The target is a metal-binding protein.

Target sequence: MNTELKEKLISKAEEMGVVDIVSFTVDQIEFDSRTLLKCMFGCEDWGNGNTCPSRPGSLKPWEYRKIFEEYSWGVIVHTNDKKLSQKISYELEELAFREGCYFAFSLSDCALCSECAGFNDESCRFPKQARPAFHSVGIDVFKTVRKFGLPIETLKKADEEKNWYSAVFVK

Starting nanobody, numbered sequentially along the chain: QVQLVESGGGLVQAGGSLRLSCAASGSSVSKYAMGWYRQAPGKQRELVAAIRLSGSINYADSVKGRFTLSRDNAKNTVYLQMNSLKPEDTAVYYCNVLSFGEYWGQGTQVTVSS

Predicted structure:
Amino acid sequence: MNTELKEKLISKAEEMGVVDIVSFTVDQIEFDSRTLLKCMFGCEDWGNGNTCPSRPGSLKPWEYRKIFEEYSWGVIVHTNDKKLSQKISYELEELAFREGCYFAFSLSDCALCSECAGFNDESCRFPKQARPAFHSVGIDVFKTVRKFGLPIETLKKADEEKNWYSAVFVK
Amino acid sequence: QVQLVESGGGLVQAGGSLRLSCAASGSSVSKYAMGWYRQAPGKQRELVAAIRLSGSINYADSVKGRFTLSRDNAKNTVYLQMNSLKPEDTAVYYCNVLSFGEYWGQGTQVTVSS
């Protein structure tokens, strides 16, 4: 286990204002291909997002699973702000890359634009920074983060504090 | 380097109580998210209770209302008060530093007889 790299990742996240950060092993990730059904029939943005599984060439959940199972560990990032969640996980991915983990890869709910270019059938404006969400790659984020005692609930009340999660698969 | 030592386990009859302790050295327990996990033979280790950096505490549904996690910063110790114990609570109980995942104690056995 690489304690020095974990300390660097945790320290960087804390500098950026993370609420919580925890380490995971890949076997703790809840892969569930049924997230695709929720995207296809439960999301108003189906067909419109450049990181959405509706995009031509998007991998299927079972194909993503095979790829992510090549990793052994990573970190989960918790914030109360969607943009910050993505910013932190992207910065941690870059840090891991500089430290020799050149396959490091982050997941987040993309918040780089006010409106995704895919809504106008255009290519992504930030193709090197955009990242898919947990549900887009077949991960049940609810079951996953609950394993670490992290808060997540279905949003049924408008005034509840929102929990945003991102992750970095490090090595 | 952080070291964790669990204690307080034992044999108890159903309906009884135990208090587990997790004494830390090498760092302050207030600095990190901490958790209690348990593992029965042949089963995966599962979360029982966690205290986040904010101090907020989350419990597994199976133990809510029966178990209480607390932290004593002066003694650098995290506790798990277990009340109304059931045979299905039988397991080895571990504390963990959730931020790193690699800092585990040796575990303490809890056995609940019917």
């Amino acid at each position: 286990m690489n304690t020095e790299l974990k300390e660097k990742l945790i320290s960087k996240a804390e500098e950026m204002g993370v609420v919580d950060i925890v380490s995971f092993t890949v076997d703790q990730i809840e892969f569930d291909s049924r997230t695709l059904l929720k995207c296809m029939f439960g999301c108003e943005d189906w067909g419109n997002g450049n990181t959405c599984p509706s995009r031509p060439g998007s991998l299927k959940p079972w194909e993503y699973r095979k790829i992510f199972e090549e990793y052994s560990w990573g970190v989960i990032v918790h914030t109360n702000d969607k943009k910050l969640s993505q910013k932190i996980s992207y910065e941690l991915e870059e840090l891991a890359f500089r430290e020799g983990c050149y396959f490091a890869f982050s997941l987040s709910d993309c918040a780089l634009c006010s409106e995704c270019a895919g809504f106008n059938d255009e290519s992504c404006r930030f193709p090197k920074q955009a990242r898919p969400a947990f549900h887009s790659v077949g991960i049940d984020v609810f079951k996953t983060v609950r394993k670490f005692g992290l808060p997540i609930e279905t949003l049924k009340k408008a005034d509840e504090e929102k929990n945003w999660y991102s992750a970095v698969f490090v090595k | 380097q952080v070291q964790l030592v669990e204690s307080g386990g034992g044999l108890v009859q159903a309906g009884g109580s135990l208090r587990l302790s997790c004494a830390a050295s090498g760092s302050s327990v207030s600095k990190y998210a901490m958790g209690w996990y348990r593992q029965a033979p042949g089963k995966q280790r599962e979360l029982v209770a966690a205290i986040r950096l904010s101090g907020s505490i989350n419990y597994a549904d199976s133990v809510k209302g029966r178990f209480t996690l607390s932290r004593d910063n002066a003694k650098n110790t995290v506790y798990l008060q277990m009340n109304s114990l059931k045979p299905e609570d039988t397991a080895v109980y571990y504390c963990n530093v959730l931020s790193f995942g690699e800092y585990w104690g040796q575990g303490t056995q809890v056995t609940v007889s019917s």

All structures here are computed, and every effect described rests on a structure prediction model's score for the interface, not on a measurement.

## Mutant 1: G101->L

With G101->L in the nanobody's CDR3, predicted affinity falls sharply from that of the starting design. The glycine only grazes target S23, and the model cannot place the leucine mutant with confidence. Glycine takes little space and permits unusual backbone angles, and the loop may need either property here. The starting sequence remains the working design.

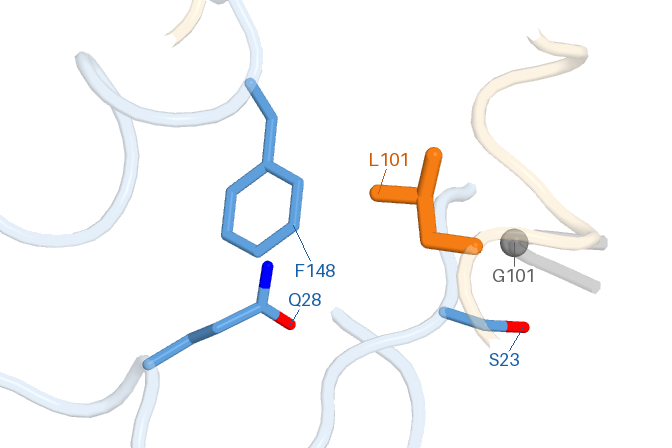
G101->L laid onto the earlier pose near target S23, Q28 and F148, with the old side chain gray, the new one orange and target residues blue. In every panel, a dashed line is a polar contact in that particular model; only those that persist from model to model count as bonds in the text.

## Mutant 2: L98->F and S99->G

Combining L98->F and S99->G in CDR3 gives a mutant that ranks far worse. In the working design, L98 rests against target V22, and both residues hydrogen-bond through their backbones to target S23. No reliable pose emerges for the mutant. A bulkier ring or a more flexible backbone could disturb this pairing, but the effects cannot be separated.

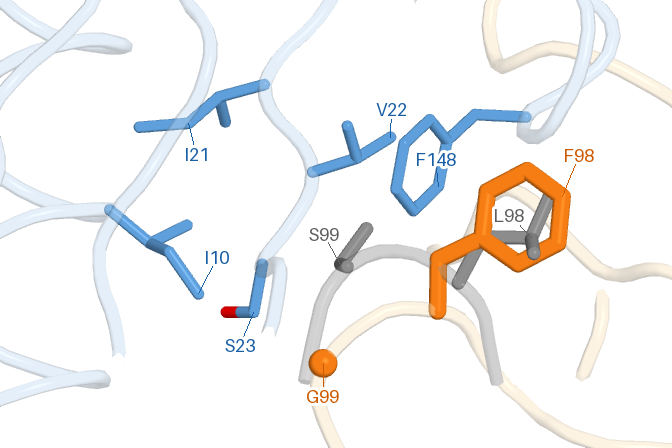
L98->F and S99->G laid onto the earlier pose beside target V22, S23 and F148.

## Mutant 3: N58->T and L98->S

The modelled interface deteriorates badly with N58->T in CDR2 and L98->S in CDR3. N58 originally lies against target G149 and L98 against target V22, while the mutant's placement is uncertain. Serine offers little of leucine's nonpolar surface, a plausible cost, although the threonine may also contribute.

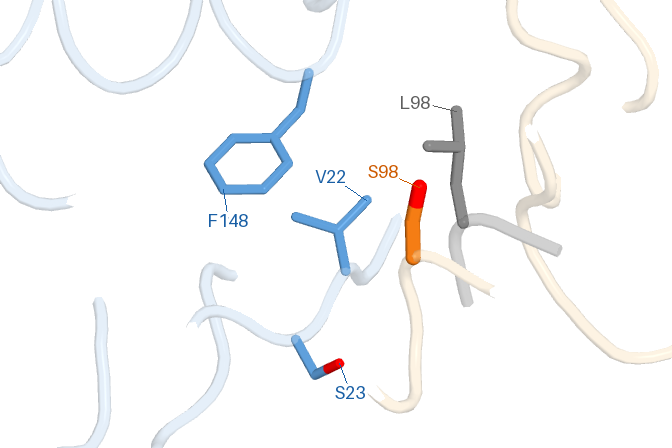
L98->S with target V22, S23 and F148.

## Mutant 4: L53->R and S99->Y

The mutant carrying L53->R in CDR2 and S99->Y in CDR3 is far inferior by the score. L53 only brushes target V19 and D20, whereas the backbone of S99 bonds to target S23. Arginine could in principle pair with D20, but there is no dependable pose to support that. Tyrosine may be too large so close to the target strand.

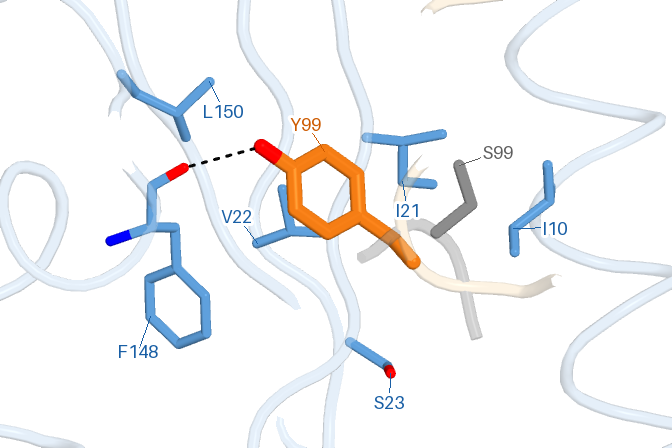
S99->Y among target I10, I21, V22 and S23.

## Mutant 5: N58->L

On its own, N58->L makes predicted affinity fall steeply. The CDR2 asparagine sits against G149 in a target loop, and with leucine the model no longer settles on a binding pose. The side chains are similar in size, so the loss suggests that the amide's polarity or flat shape matters beside the exposed backbone of a glycine.

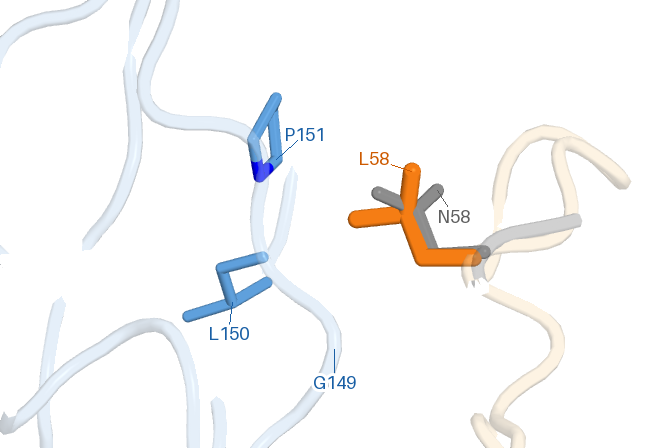
N58->L beside target G149, L150 and P151.

## Mutant 6: L53->I and S99->R

Together, L53->I and S99->R rank far below the working design. The light touch of L53 on target V19 and D20 and the bond from S99 to target S23 give way to an uncertain pose. Isoleucine is the milder substitution, so suspicion falls on the long, charged arginine, though neither is tested alone.

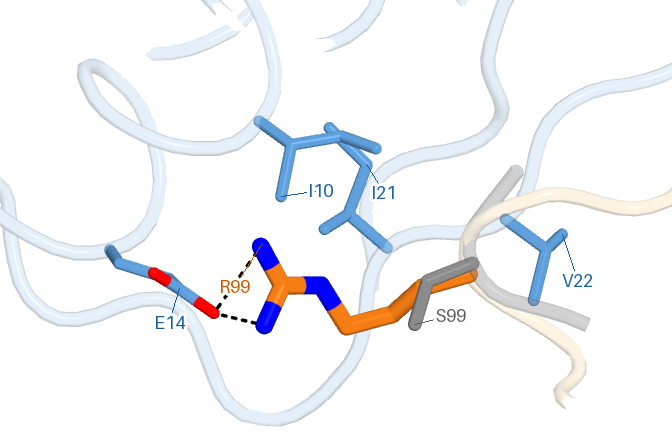
S99->R near target I10, E14, I21 and V22.

## Mutant 7: F100->T and G101->Y

Making F100->T and G101->Y in CDR3 causes a large fall in predicted affinity. F100 lies across K6, E7 and I10 of a target helix and hydrogen-bonds to K6 through its backbone, while G101 just reaches target S23. The mutant has no trustworthy placement. As in mutant 1, a bulky residue replaces the glycine, and threonine also offers the helix less nonpolar surface.

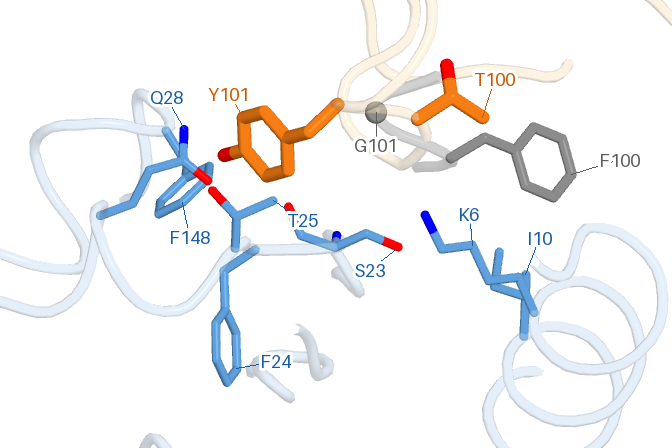
F100->T and G101->Y laid onto the earlier pose near target K6, I10 and S23.

## Mutant 8: R52->K and F100->Q

With R52->K in CDR2 and F100->Q in CDR3, the modelled interface deteriorates greatly. R52 forms a salt bridge with target D20 and leans on target P151, but the mutant cannot be positioned reliably. Lysine keeps the charge without arginine's flat, hydrogen-bonding guanidinium group, and glutamine brings a polar group toward target I10. Either could be responsible.

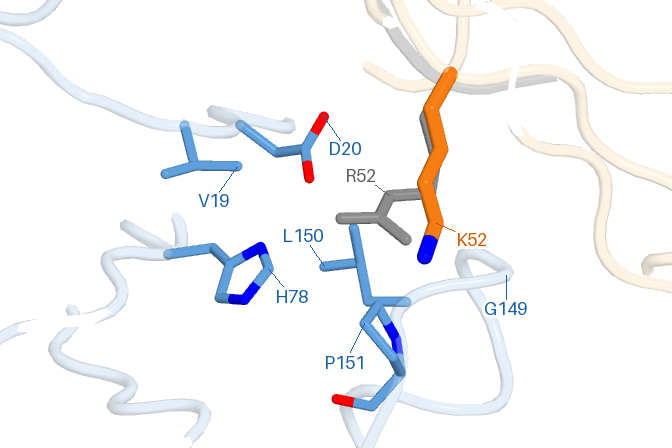
R52->K laid onto the earlier pose near target D20 and P151.

## Mutant 9: F100->Y

The single mutation F100->Y is inferior by the score, though the drop is smaller than the preceding ones. Phenylalanine covers target K6, E7 and I10, and the tyrosine mutant's pose is in doubt. Only a hydroxyl has been added, so the site may have little room for extra length or polarity at the ring's tip.

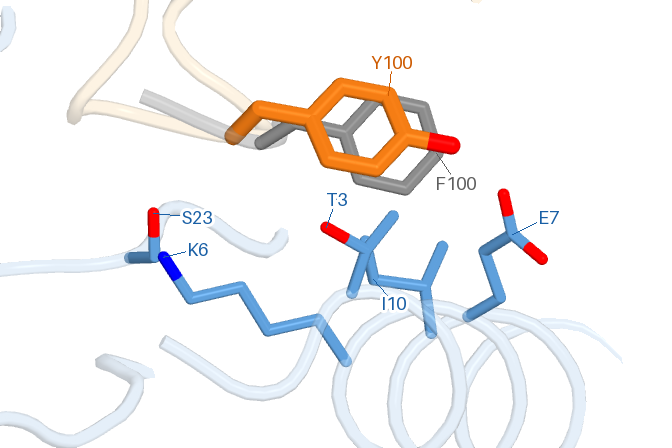
F100->Y by target K6, E7 and I10.

## Mutant 10: F100->W and Y103->F

Pairing F100->W with Y103->F in CDR3 ranks far worse. Beforehand, F100 contacts the target helix and Y103 skims target T3; afterward, the model finds no convincing arrangement. Tryptophan would fit the idea of limited room at position 100, but the loss of the Y103 hydroxyl may matter too.

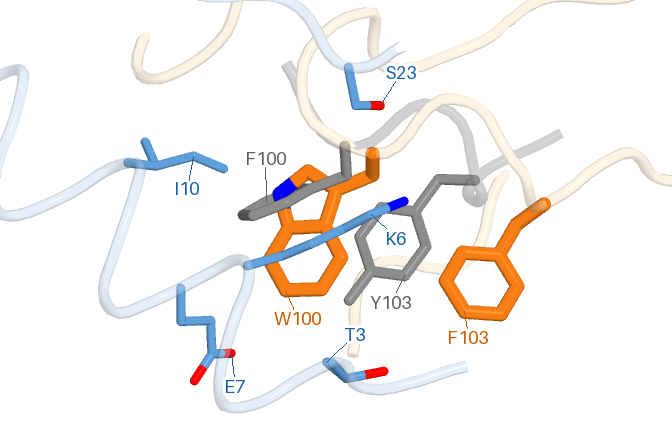
F100->W and Y103->F near target T3, K6, E7 and I10.

## Mutant 11: E102->D

With E102->D in CDR3, predicted affinity rises. The glutamate touches target M1 and T3 and hydrogen-bonds to T3. The shorter aspartate keeps the M1 contact and trades T3 for a salt bridge with target K6. Pairing opposite charges plausibly accounts for the gain, and this mutant becomes the working design.

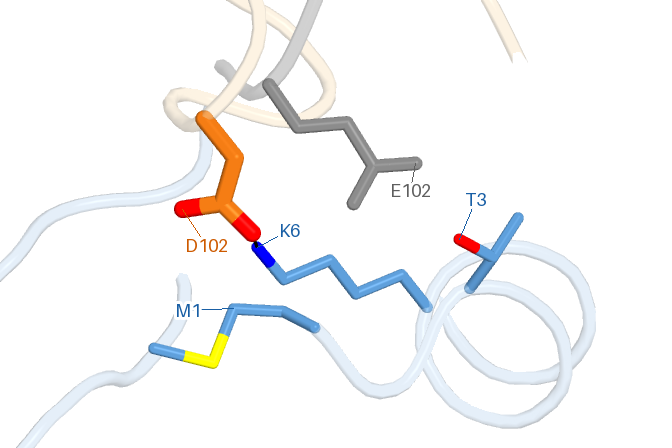
E102->D with target M1, T3 and K6.

## Mutant 12: S28->D and F100->L

Adding S28->D in CDR1 and F100->L in CDR3 gives a mutant that is superior by the score. Neither residue at position 28 makes lasting contact with the target. L100 keeps the backbone hydrogen bond to target K6 but loses the ring's packing on K6, E7 and I10, while nanobody Y32 gains a hydrogen bond to target E7.

An aromatic ring is therefore dispensable here. A compact nonpolar residue may let nearby loops settle differently, though neither mutation can take the credit alone. Both are carried forward.

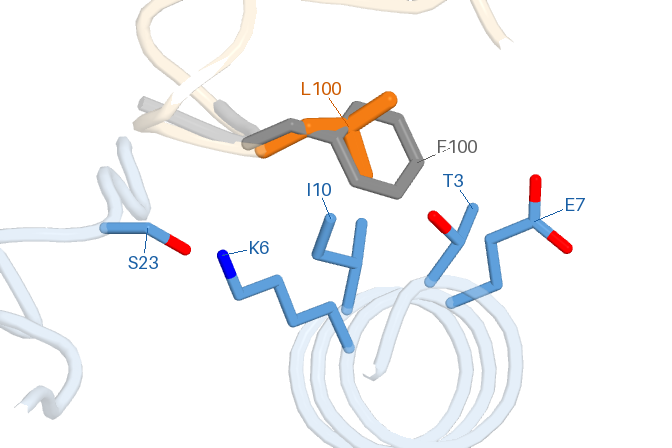
F100->L by target K6, E7 and I10.

## Mutant 13: N58->S and S99->L

Against the updated working design, N58->S with S99->L ranks far worse. N58 had rested on target G149 and S99 had shared a backbone-to-backbone hydrogen bond with target S23, but the new pose is unreliable. Every replacement at either position has fared poorly, although S99 has only been changed alongside another residue.

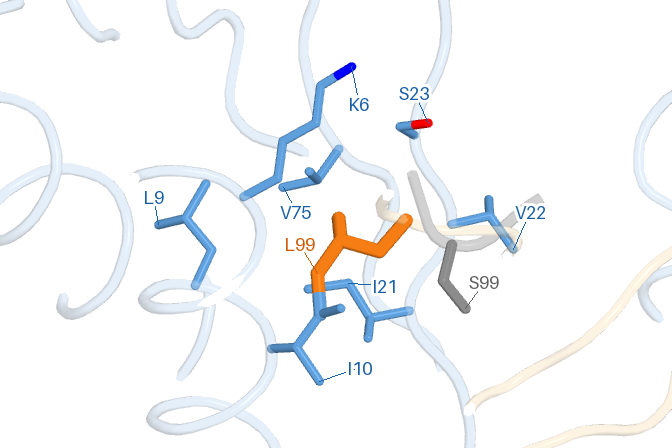
S99->L among target L9, I10, I21 and S23.

## Mutant 14: S56->D and D102->E

The modelled interface improves with S56->D in CDR2 and the reversion D102->E. Position 56 has no stable target contact before or after. In the current working design, D102 only grazes target M1, K6 and T25, and the longer glutamate restores the salt bridge with K6.

Read with mutant 11, this suggests that reaching K6 matters more than which acid does it, although D56 could contribute indirectly. The working design takes both mutations.

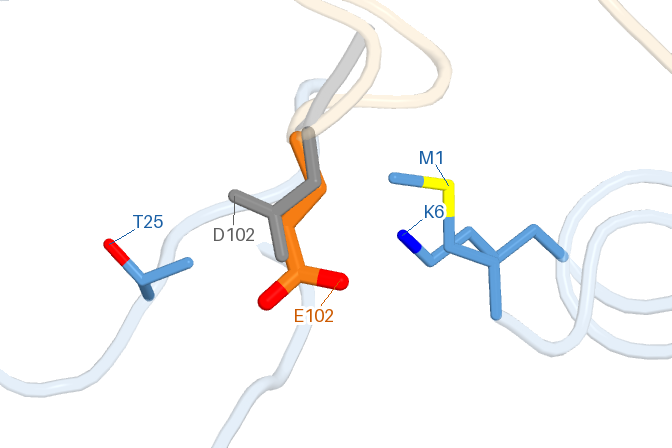
D102->E with target M1, K6 and T25.

## Mutant 15: A33->M and L53->M

Predicted affinity rises with A33->M in CDR1 and L53->M in CDR2. A33 has no consistent target contact, whereas M33 reaches target D20, V22 and L150. L53 by now rests on D20, and M53 extends that contact to target E14 and I21 while its backbone bonds to D20. Elsewhere, nanobody S99 gains a hydrogen bond to the I21 backbone, and Y32 loses its bond to E7.

Long, flexible methionines probably fill space along the target strand that was previously empty. Their separate contributions are unknown, and both enter the working design.

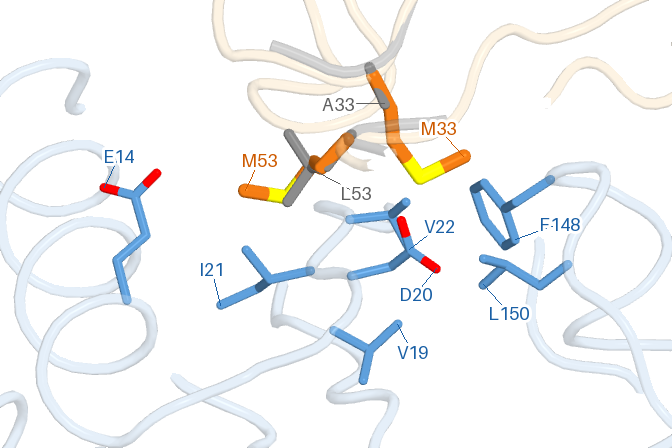
L53->M and A33->M with target E14, D20, I21, V22 and L150.

## Mutant 16: M33->F and Y103->H

Introducing M33->F and Y103->H makes the modelled interface deteriorate severely. F33 keeps methionine's contacts with target D20, V22 and L150 and adds F148, so wider contact does not ensure a better rank. Y103 hydrogen-bonds to target T3 in the working design, but H103 scarcely reaches it. The lost bond or a poorer fit of the rigid phenyl ring could explain the drop, and neither mutation is kept.

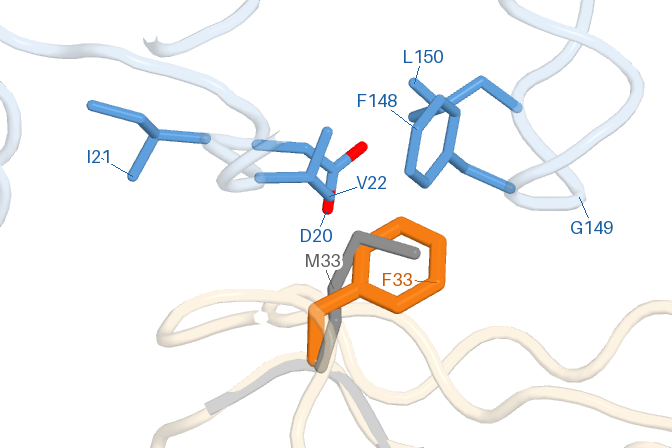
M33->F near target D20, V22, F148 and L150.

## What the predictions favor

The best design is mutant 15, which ranks far better than the start and has a confidently predicted interface. It carries S28->D, A33->M, L53->M, S56->D and F100->L.

Final sequence: QVQLVESGGGLVQAGGSLRLSCAASGSDVSKYMMGWYRQAPGKQRELVAAIRMSGDINYADSVKGRFTLSRDNAKNTVYLQMNSLKPEDTAVYYCNVLSLGEYWGQGTQVTVSS

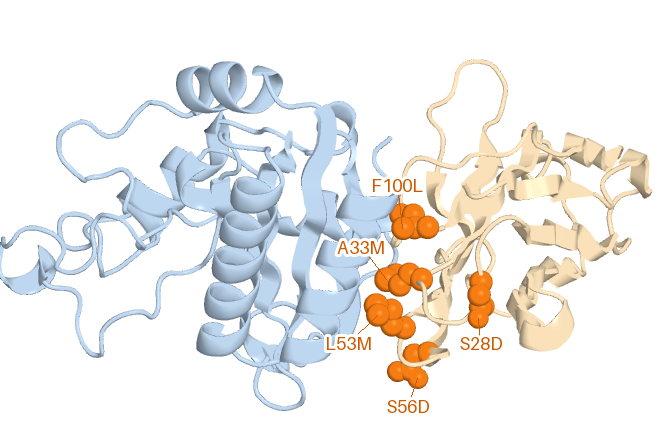
The final complex, with the target pale blue, the nanobody pale orange and side chains that differ from the start as orange spheres.

The predictions favor a binder that pairs with the target strand from D20 to S23. Nanobody L98 and S99 bond to the S23 backbone, with leucine also contacting target F148 and the small serine bonding to I21. Flexible nonpolar side chains at 33 and 53 cover the strand, and R52 supplies a positive charge for target D20.

Along the target helix, the favored arrangement has a compact nonpolar residue at 100 against I10, an acid at 102 that reaches K6, and Y103 bonded to T3. Nanobody Y32 also rests on I10, and K31 pairs with target E14. At the other edge, the polar groups of N58 and framework Y37 bond to the backbones of target G149 and K147, respectively. The acids at 28 and 56 have no demonstrated role.

The clearest substitutions to avoid, each tested alone, are leucine at 58 or 101 and tyrosine at 100. Paired mutations also argue, less directly, against replacing R52, L98, S99 or Y103, against polar or larger residues at 100, and against phenylalanine at 33.